Side-chain chemistry at a nanobody interface with L-rhamnose mutarotase

A largely helical protein surface poses a problem of both shape and charge: a binder must cover aromatic rings and small nonpolar side chains while accommodating the acidic and basic groups beside them. Such a site on the L-rhamnose mutarotase of Sphingopyxis was the target of a nanobody edited through successive designs. All structures and binding effects described here were inferred by computation, and none was observed experimentally.

Target sequence: MRARAVYLLDLRDADLAQEYADWHRPGRVPPAVLSDIRTAGIVGMEIFHSGNRLAMVVETREDGNLNCLRPGPETRAWEACMDAYQQPLSGAPMAVKWQPTNCIFNLSDHEN

Starting nanobody: EVQLVESGGGLVQAGGSLRLSCVASGIIVNSEIMAWYRQPPGNERDWVATIARKVTSYADSVKGRFTVSRDNAKNTLYLQMNSLEPEDTATYYCWDIQRDIWGQGTLVTVSS

Here is the predicted structure of the unmutated complex.
């Protein structure tokens, strides 16, 4: 069974959005980062932005818990770079980067 | 063929300064995410600094003392190291994170 989760994060400024997106284009993400994502049981990952707000949709083979990611050295280096573009949501706990969300409506729950 | 060649290491007195260079061929430094790492004697490689187009980031242990930069005309990455301390003693490497290509390293020794 696959689980889906949505996470939020901000860019420090909306003018960083194009460059941030450019680093995520095909061929630009280090192969080791992609391997770490897949090893964590992630089978789908999309990042969207509007202005400075990012939304990441994650699909896993297990529950949708991003905490299963175990980064290697390349992924830690990549994340350190991405961190310079990003900032936590206002009010987020210090240790939390990608803020988890709660699903409050699913149309499938209302089908007969 | 992509190659990265570090230079500028040597013996320096505590409180002194050095500038390391990483000359690249086969890539354009400004089009890559580049990093500096260091390996203290008998220890693992530690992240020092990362540079992408609009952003730089630094390990807490070097913030305010080290500055990463690049010279696009020479296709060269730099690490300016000021206020050096004995714990900065290490072999310093430049790294193209996206391609997973390392230089050979340059040794920095800081004496008290």
């Amino acid at each position: 069974m696959r689980a889906r989760a949505v996470y939020l994060l901000d860019l420090r400024d909306a003018d960083l959005a194009q460059e941030y997106a450019d680093w995520h284009r095909p061929g630009r993400v280090p192969p080791a980062v992609l391997s770490d994502i897949r090893t964590a049981g992630i089978v789908g990952m999309e990042i969207f932005h509007s202005g400075n707000r990012l939304a990441m949709v994650v699909e896993t083979r297990e529950d949708g818990n991003l905490n299963c990611l175990r980064p290697g050295p390349e992924t830690r280096a990549w994340e350190a770079c991405m961190d310079a573009y990003q900032q936590p949501l206002s009010g987020a706990p210090m240790a939390v980067k990608w803020q988890p969300t709660n699903c409050i409506f699913n149309l499938s729950d209302h089908e007969n | 063929e992509v190659q990265l060649v570090e230079s500028g290491g040597g013996l320096v007195q505590a409180g002194g300064s050095l500038r390391l260079s990483c000359v690249a061929s086969g890539i354009i430094v400004n089009s890559e995410i580049m990093a500096w790492y260091r390996q203290p004697p008998g220890n693992e490689r530690d992240w020092v600094a990362t540079i992408a187009r609009k952003v730089t980031s630094y390990a807490d242990s070097v913030k305010g003392r080290f500055t990463v930069s690049r010279d696009n005309a020479k296709n060269t990455l730099y690490l300016q190291m000021n206020s050096l301390e004995p714990e900065d003693t290490a072999t310093y490497y430049c790294w193209d994170i996206q391609r997973d290509i390392w230089g050979q390293g340059t040794l920095v020794t800081v004496s008290s």

Residues were numbered sequentially along each chain, without an antibody numbering scheme. Each design was made from, and compared with, the best one so far, termed the parent sequence.

1. I33F+I97K+Q98I was predicted to be very harmful, and no reliable complex emerged. In the parent sequence, Ile33 of CDR1 lay against target Trp23, Trp78 and Cys81. In CDR3, Ile97 touched target Ala77, and Gln98 hydrogen-bonded to the backbone of target Arg28. Added bulk, a charge on nonpolar surface or the removal of that bonding group could each have contributed.

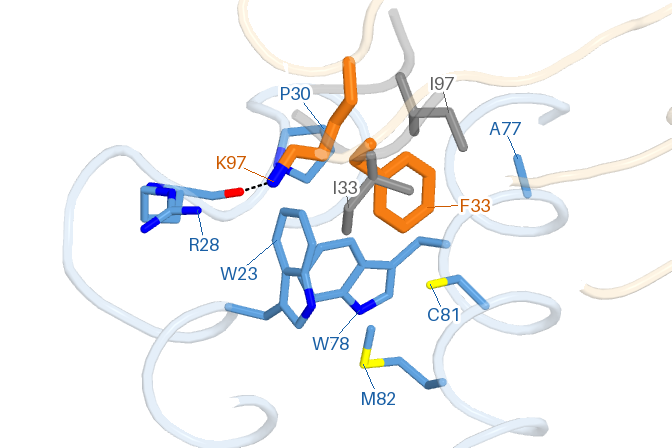
I33F and I97K near target Trp23, Ala77, Trp78 and Cys81, with old side chains in gray, new ones in orange and target residues in blue. Here and below, any dashes link polar atoms that lie close in one sampled model; some don't hold up in repeat predictions, and the text doesn't count them.

2. With A52G+R53N in CDR2, predicted binding was weaker. Asn53 hydrogen-bonded to target Glu19 but lacked the arginine's contact with target Trp23, while Gly52 gave up the alanine's packing against target Trp23 and Tyr85. The polar gain apparently did not compensate for uncovering these rings.

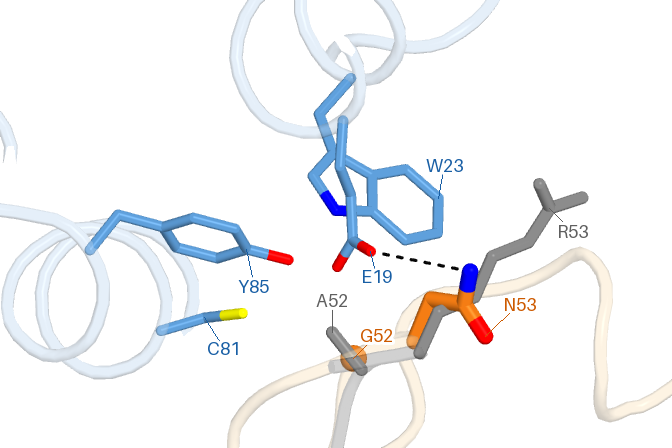
A52G and R53N with target Glu19, Trp23, Cys81 and Tyr85.

3. The single CDR3 edit D100N was predicted to boost binding. Asp100 had placed a negative charge near target Glu74, whereas the similarly sized, neutral asparagine packed against that glutamate and hydrogen-bonded to it. A likely repulsion had become an attraction, and this design became the parent sequence.

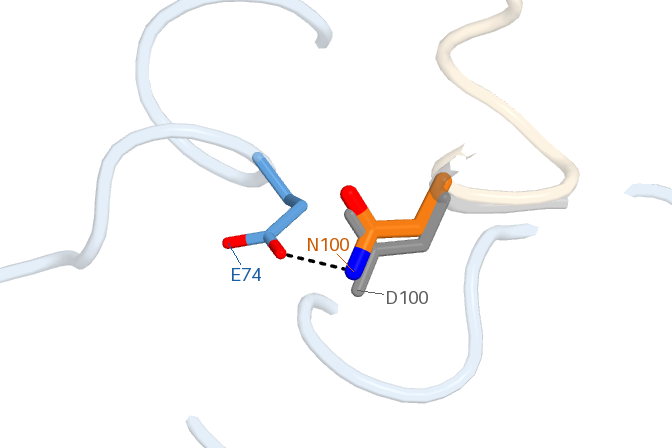
D100N beside target Glu74.

4. A52V+V55F was predicted to diminish binding sharply, leaving the nanobody without a dependable placement. In CDR2, Ala52 had sat against target Trp23 with a backbone hydrogen bond to target Tyr85, and Val55 against target Ala84 and Tyr85. Enlarging both may have crowded the interface.

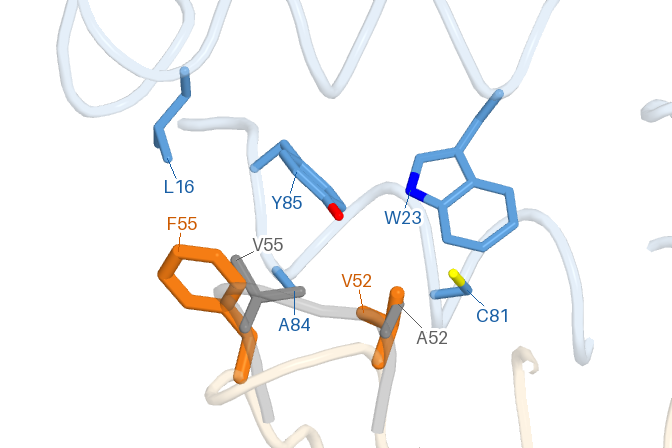
A52V and V55F among target Trp23, Cys81, Ala84 and Tyr85.

5. After N100P, the modelled interface deteriorated severely, and the docking became uncertain. Proline could not donate the hydrogen bond that Asn100 had made to target Glu74, and its ring may also have distorted CDR3.

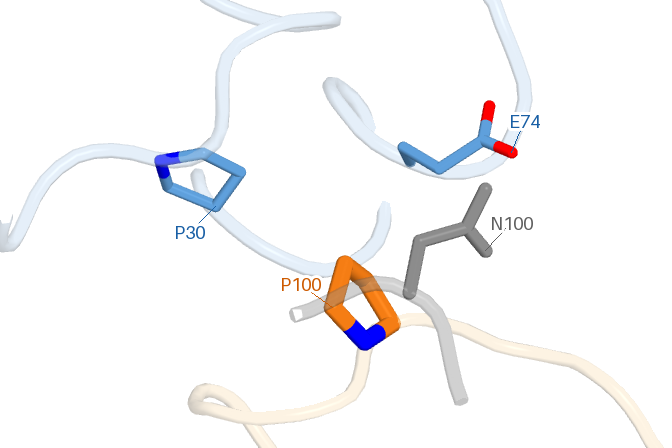
N100P with target Pro30 and Glu74.

6. S31D+I97L was predicted to be helpful, and both edits were carried forward. In CDR1, Asp31 kept the serine's backbone hydrogen bond to target Arg28. Ile97 had packed only against target Ala77, but Leu97 also reached target Pro30, Glu74 and Trp78. Leucine branches farther from the backbone, which probably suited this patch, although its effect was not isolated.

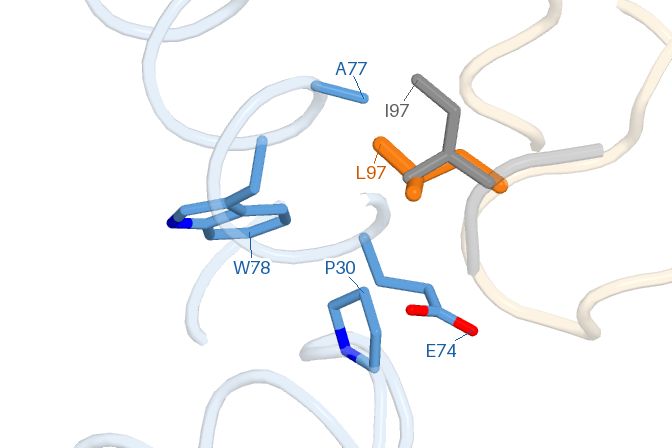
I97L amid target Pro30, Glu74, Ala77 and Trp78.

7. Predicted binding was much weaker with I33M+V55Y+W95F. Met33 and Tyr55 kept their predecessors' partners, but in CDR3, Phe95 only grazed target Glu74, where tryptophan had covered both it and target Ala77. Framework Tyr37 and Trp47 gained contacts as CDR2 lost some, suggesting that the nanobody had shifted.

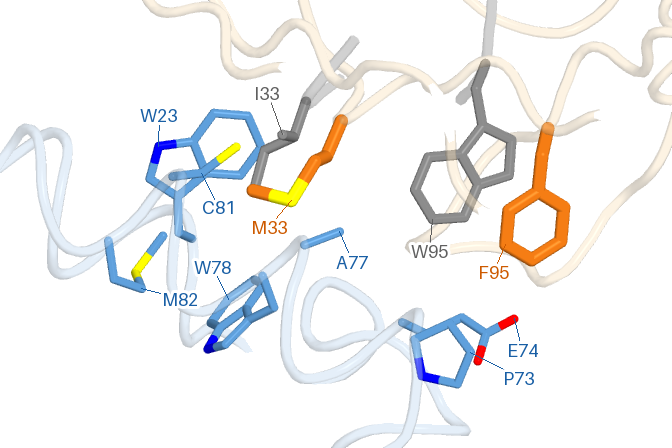
I33M and W95F with target Trp23, Glu74, Ala77, Trp78 and Cys81.

8. R53K+W95Y+N100S was predicted to be harmful. Lys53 still touched target Glu19 but lacked both the Trp23 packing and the salt bridge to target Asp22 that Arg53 had by then formed. Tyr95 and Ser100 scarcely reached target Glu74. Every replacement was smaller, so lost reach was a plausible shared cause.

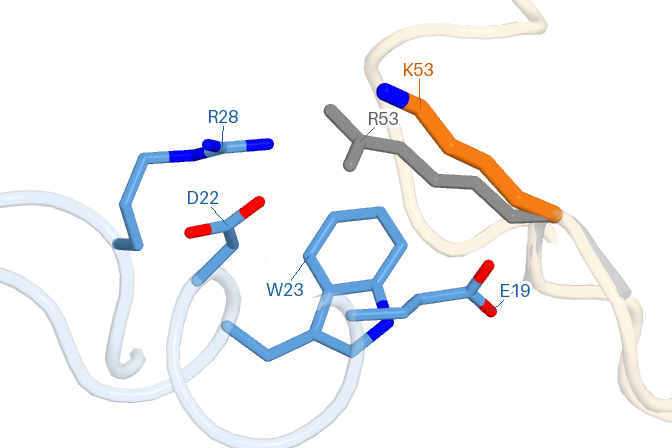
R53K near target Glu19, Asp22, Trp23 and Arg28.

9. The modelled interface improved with K54S+V55I+S57I, all in CDR2, and this became the parent sequence. Ser54 hydrogen-bonded to target Glu19, giving up the lysine's contacts with target Asp15 and Leu16. Ile55 stayed against target Ala84 and Tyr85, and Ile57 packed against target Ala80, which serine had hardly reached. Better nonpolar coverage may have outweighed the losses, which included nanobody Gln98's contact with target Trp23.

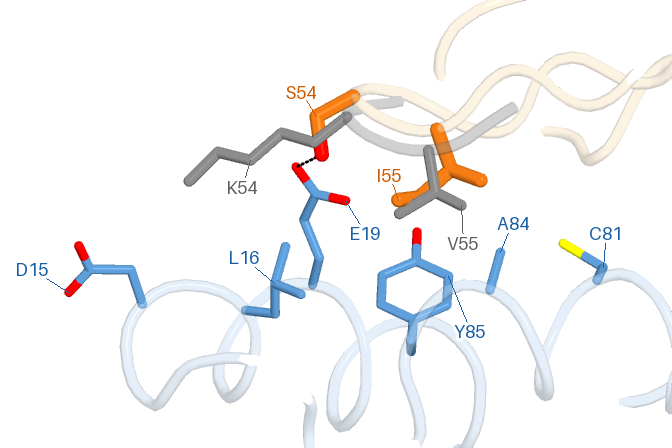
K54S and V55I with target Leu16, Glu19, Ala84 and Tyr85.

10. D31Y+L97G+N100D was predicted to diminish binding greatly and yielded no credible complex. Glycine removed the leucine's packing around target Trp78, and Asp100 restored the acid previously disfavored beside target Glu74. The contribution of the bulkier Tyr31 could not be separated.

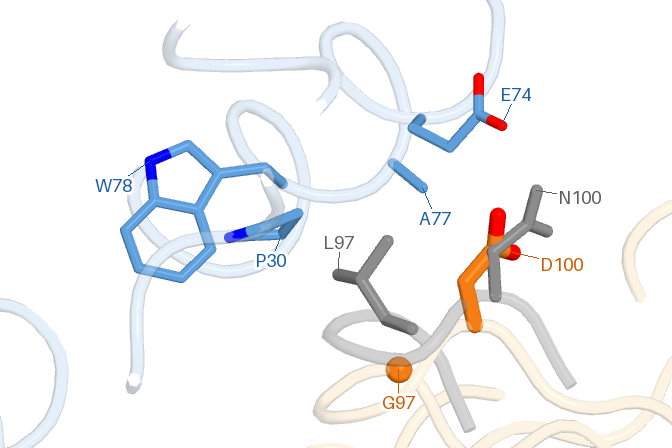
L97G and N100D laid onto the earlier design's pose, with target Pro30, Glu74, Ala77 and Trp78.

11. D31V+L97N was predicted to be highly harmful, again with no reliable binding geometry. Position 31 had bonded to target Arg28 through its backbone, which valine could in principle still do. Suspicion therefore fell more on the polar amide replacing leucine against target Pro30, Ala77 and Trp78.

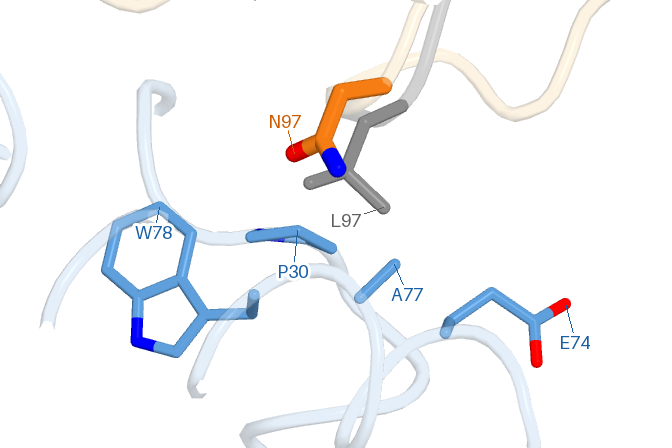
L97N laid onto the earlier design's pose, with target Pro30, Glu74, Ala77 and Trp78.

12. With I33L+I55L+N100T, predicted binding was far weaker. Both leucines kept the isoleucines' partners, but Thr100 touched target Glu74 without hydrogen-bonding to it. Nanobody Ala52 also lost its backbone bond to target Tyr85, and Arg53 left target Trp23. Altered branching may have displaced CDR2, compounding the loss at position 100.

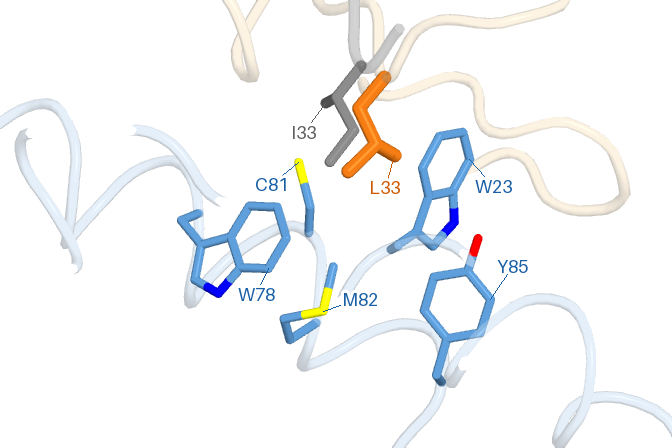
I33L among target Trp23, Trp78, Cys81, Met82 and Tyr85.

13. N30A+D31S in CDR1 was predicted to be harmless, without benefit, and the parent sequence was retained. Asn30 had only brushed target Trp23, Ala30 made no steady contact, and Ser31 preserved the backbone bond to target Arg28. Since Asp31 appeared dispensable, Leu97 was the likelier source of the gain in design 6.

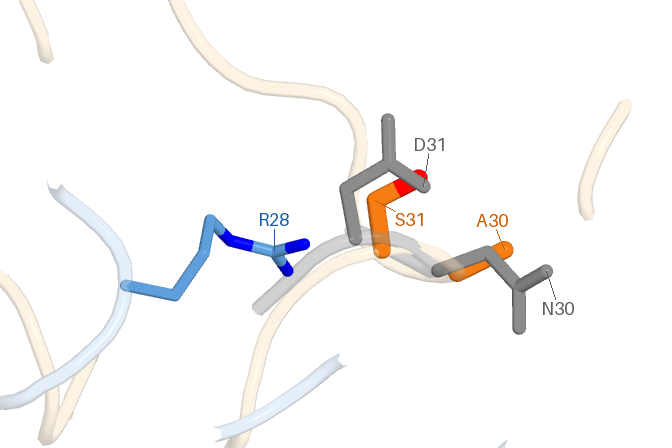
N30A and D31S near target Arg28.

14. The modelled interface deteriorated markedly with E32W+I33M+T50W. In CDR1, Trp32 reached target Arg28 and Met33 added target Met82, while Trp50 of CDR2 met target Ala77. However, nanobody Ile55 lost target Ala84, and Ile57 moved there from target Ala80. The large rings may have gained contacts at the expense of the existing fit.

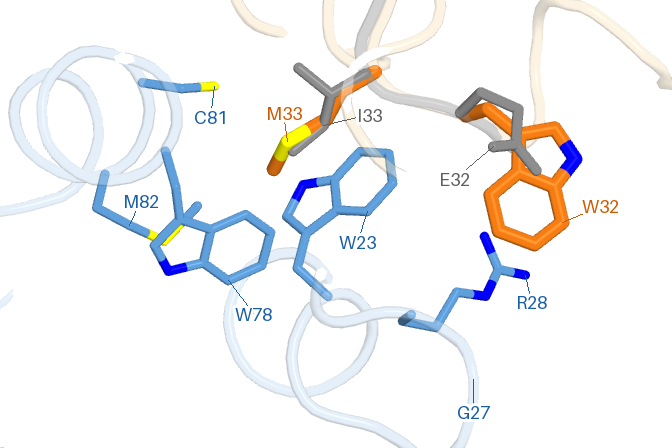
E32W and I33M with target Trp23, Arg28, Trp78, Cys81 and Met82.

15. E32Q+R53G+I55V left predicted binding essentially unchanged and was not adopted. Gln32 remained peripheral, and Val55 kept target Ala84 and Tyr85. Gly53 lost the arginine's packing and its salt bridge to target Asp22, but also removed a positive charge near target Arg28, so these effects may have offset each other.

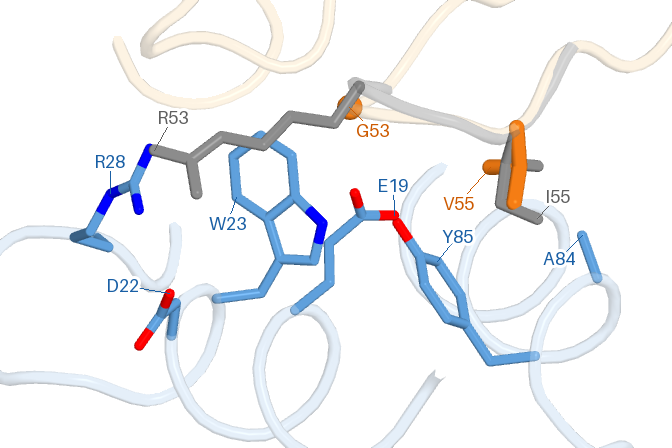
R53G and I55V with target Glu19, Asp22, Trp23, Arg28, Ala84 and Tyr85.

16. I33L+S54T+I55D was predicted to be very harmful, and the nanobody could not be placed with confidence. Asp55 put a charge where isoleucine had covered target Ala84 and Tyr85, a probable desolvation cost. Reshaping position 33 against target Trp78, or position 54 beside target Glu19, may also have mattered.

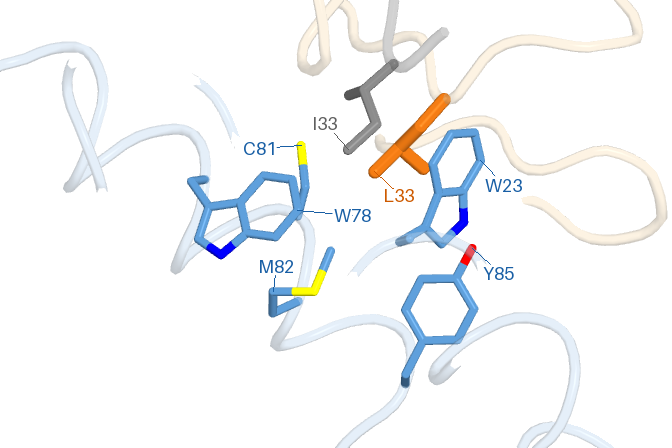
I33L against target Trp23, Trp78, Cys81, Met82 and Tyr85.

17. Predicted binding was much weaker after I57Y+L97D. Tyr57 traded packing against target Ala80 for a hydrogen bond to its backbone and contact with target Ala84. Asp97 barely met the leucine's partners, and nanobody Trp95 lost target Glu74. An acid was probably ill suited to a nonpolar patch bordered by glutamate.

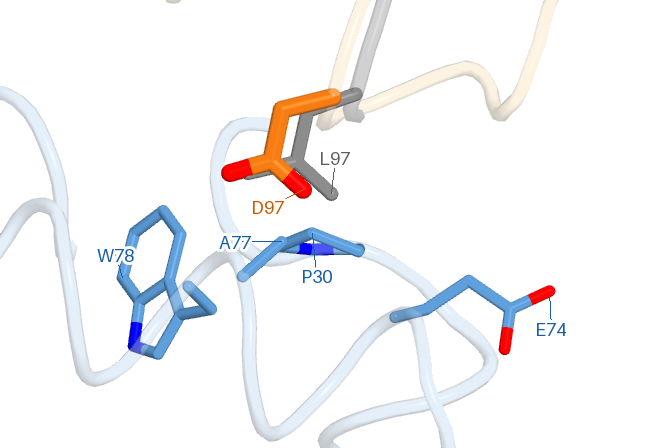
L97D with target Pro30, Glu74, Ala77 and Trp78.

18. D31S+E32M+I55T was predicted to diminish binding substantially. Ser31 lost the backbone bond to target Arg28, Met32 remained marginal, and Thr55 still touched target Ala84 and Tyr85. The contacts did not fully explain so large a loss, but Ser31 and the similarly shaped Val55 had been tolerated, making threonine's hydroxyl one suspect.

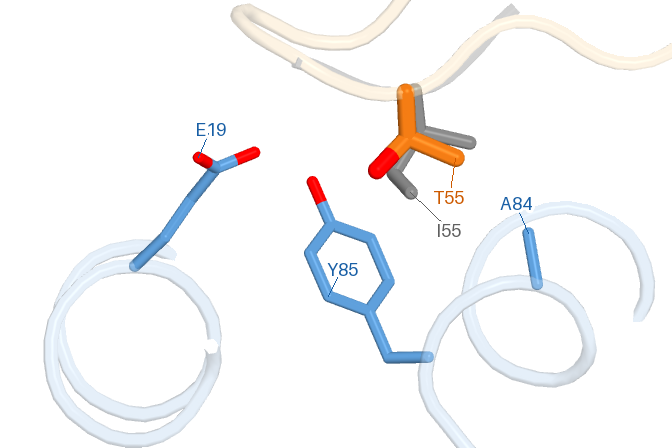
I55T near target Glu19, Ala84 and Tyr85.

The best overall was design 9, carrying S31D+K54S+V55I+S57I+I97L+D100N. Its interface was modelled with confidence, and its predicted binding was far stronger than that of the starting nanobody.

Final sequence: EVQLVESGGGLVQAGGSLRLSCVASGIIVNDEIMAWYRQPPGNERDWVATIARSITIYADSVKGRFTVSRDNAKNTLYLQMNSLEPEDTATYYCWDLQRNIWGQGTLVTVSS

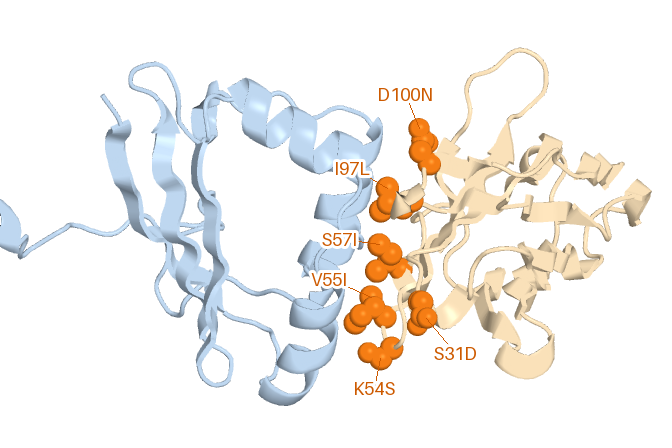
The whole final complex, with the target in pale blue, the nanobody in pale orange and side chains that differ from the start as orange spheres.

The predictions favored moderately sized aliphatic side chains over the target's nonpolar surface: nanobody Ile33 against target Trp23, Trp78 and Cys81; Leu97 against target Pro30, Ala77 and Trp78; isoleucine or valine at 55 against target Ala84 and Tyr85; and Ile57 against target Ala80. They also favored keeping the nanobody's small Ala52 beside target Trp23 and its broad Trp95 over target Glu74 and Ala77. Among polar groups, the best-supported choice was the neutral donor Asn100 facing target Glu74, accompanied by Ser54 bonding to target Glu19 and Gln98 to the backbone of target Arg28. Nanobody positions 30, 31, 32 and 53 tolerated some substitutions.

The predictions disfavored an acid or proline at nanobody position 100, polar or charged residues at 55 and 97, smaller rings at 95, any tested replacement of Ile33, and extra bulk at 50 and 52. Only the preferences at position 100 were tested by single edits, so the others remained inferences from combinations.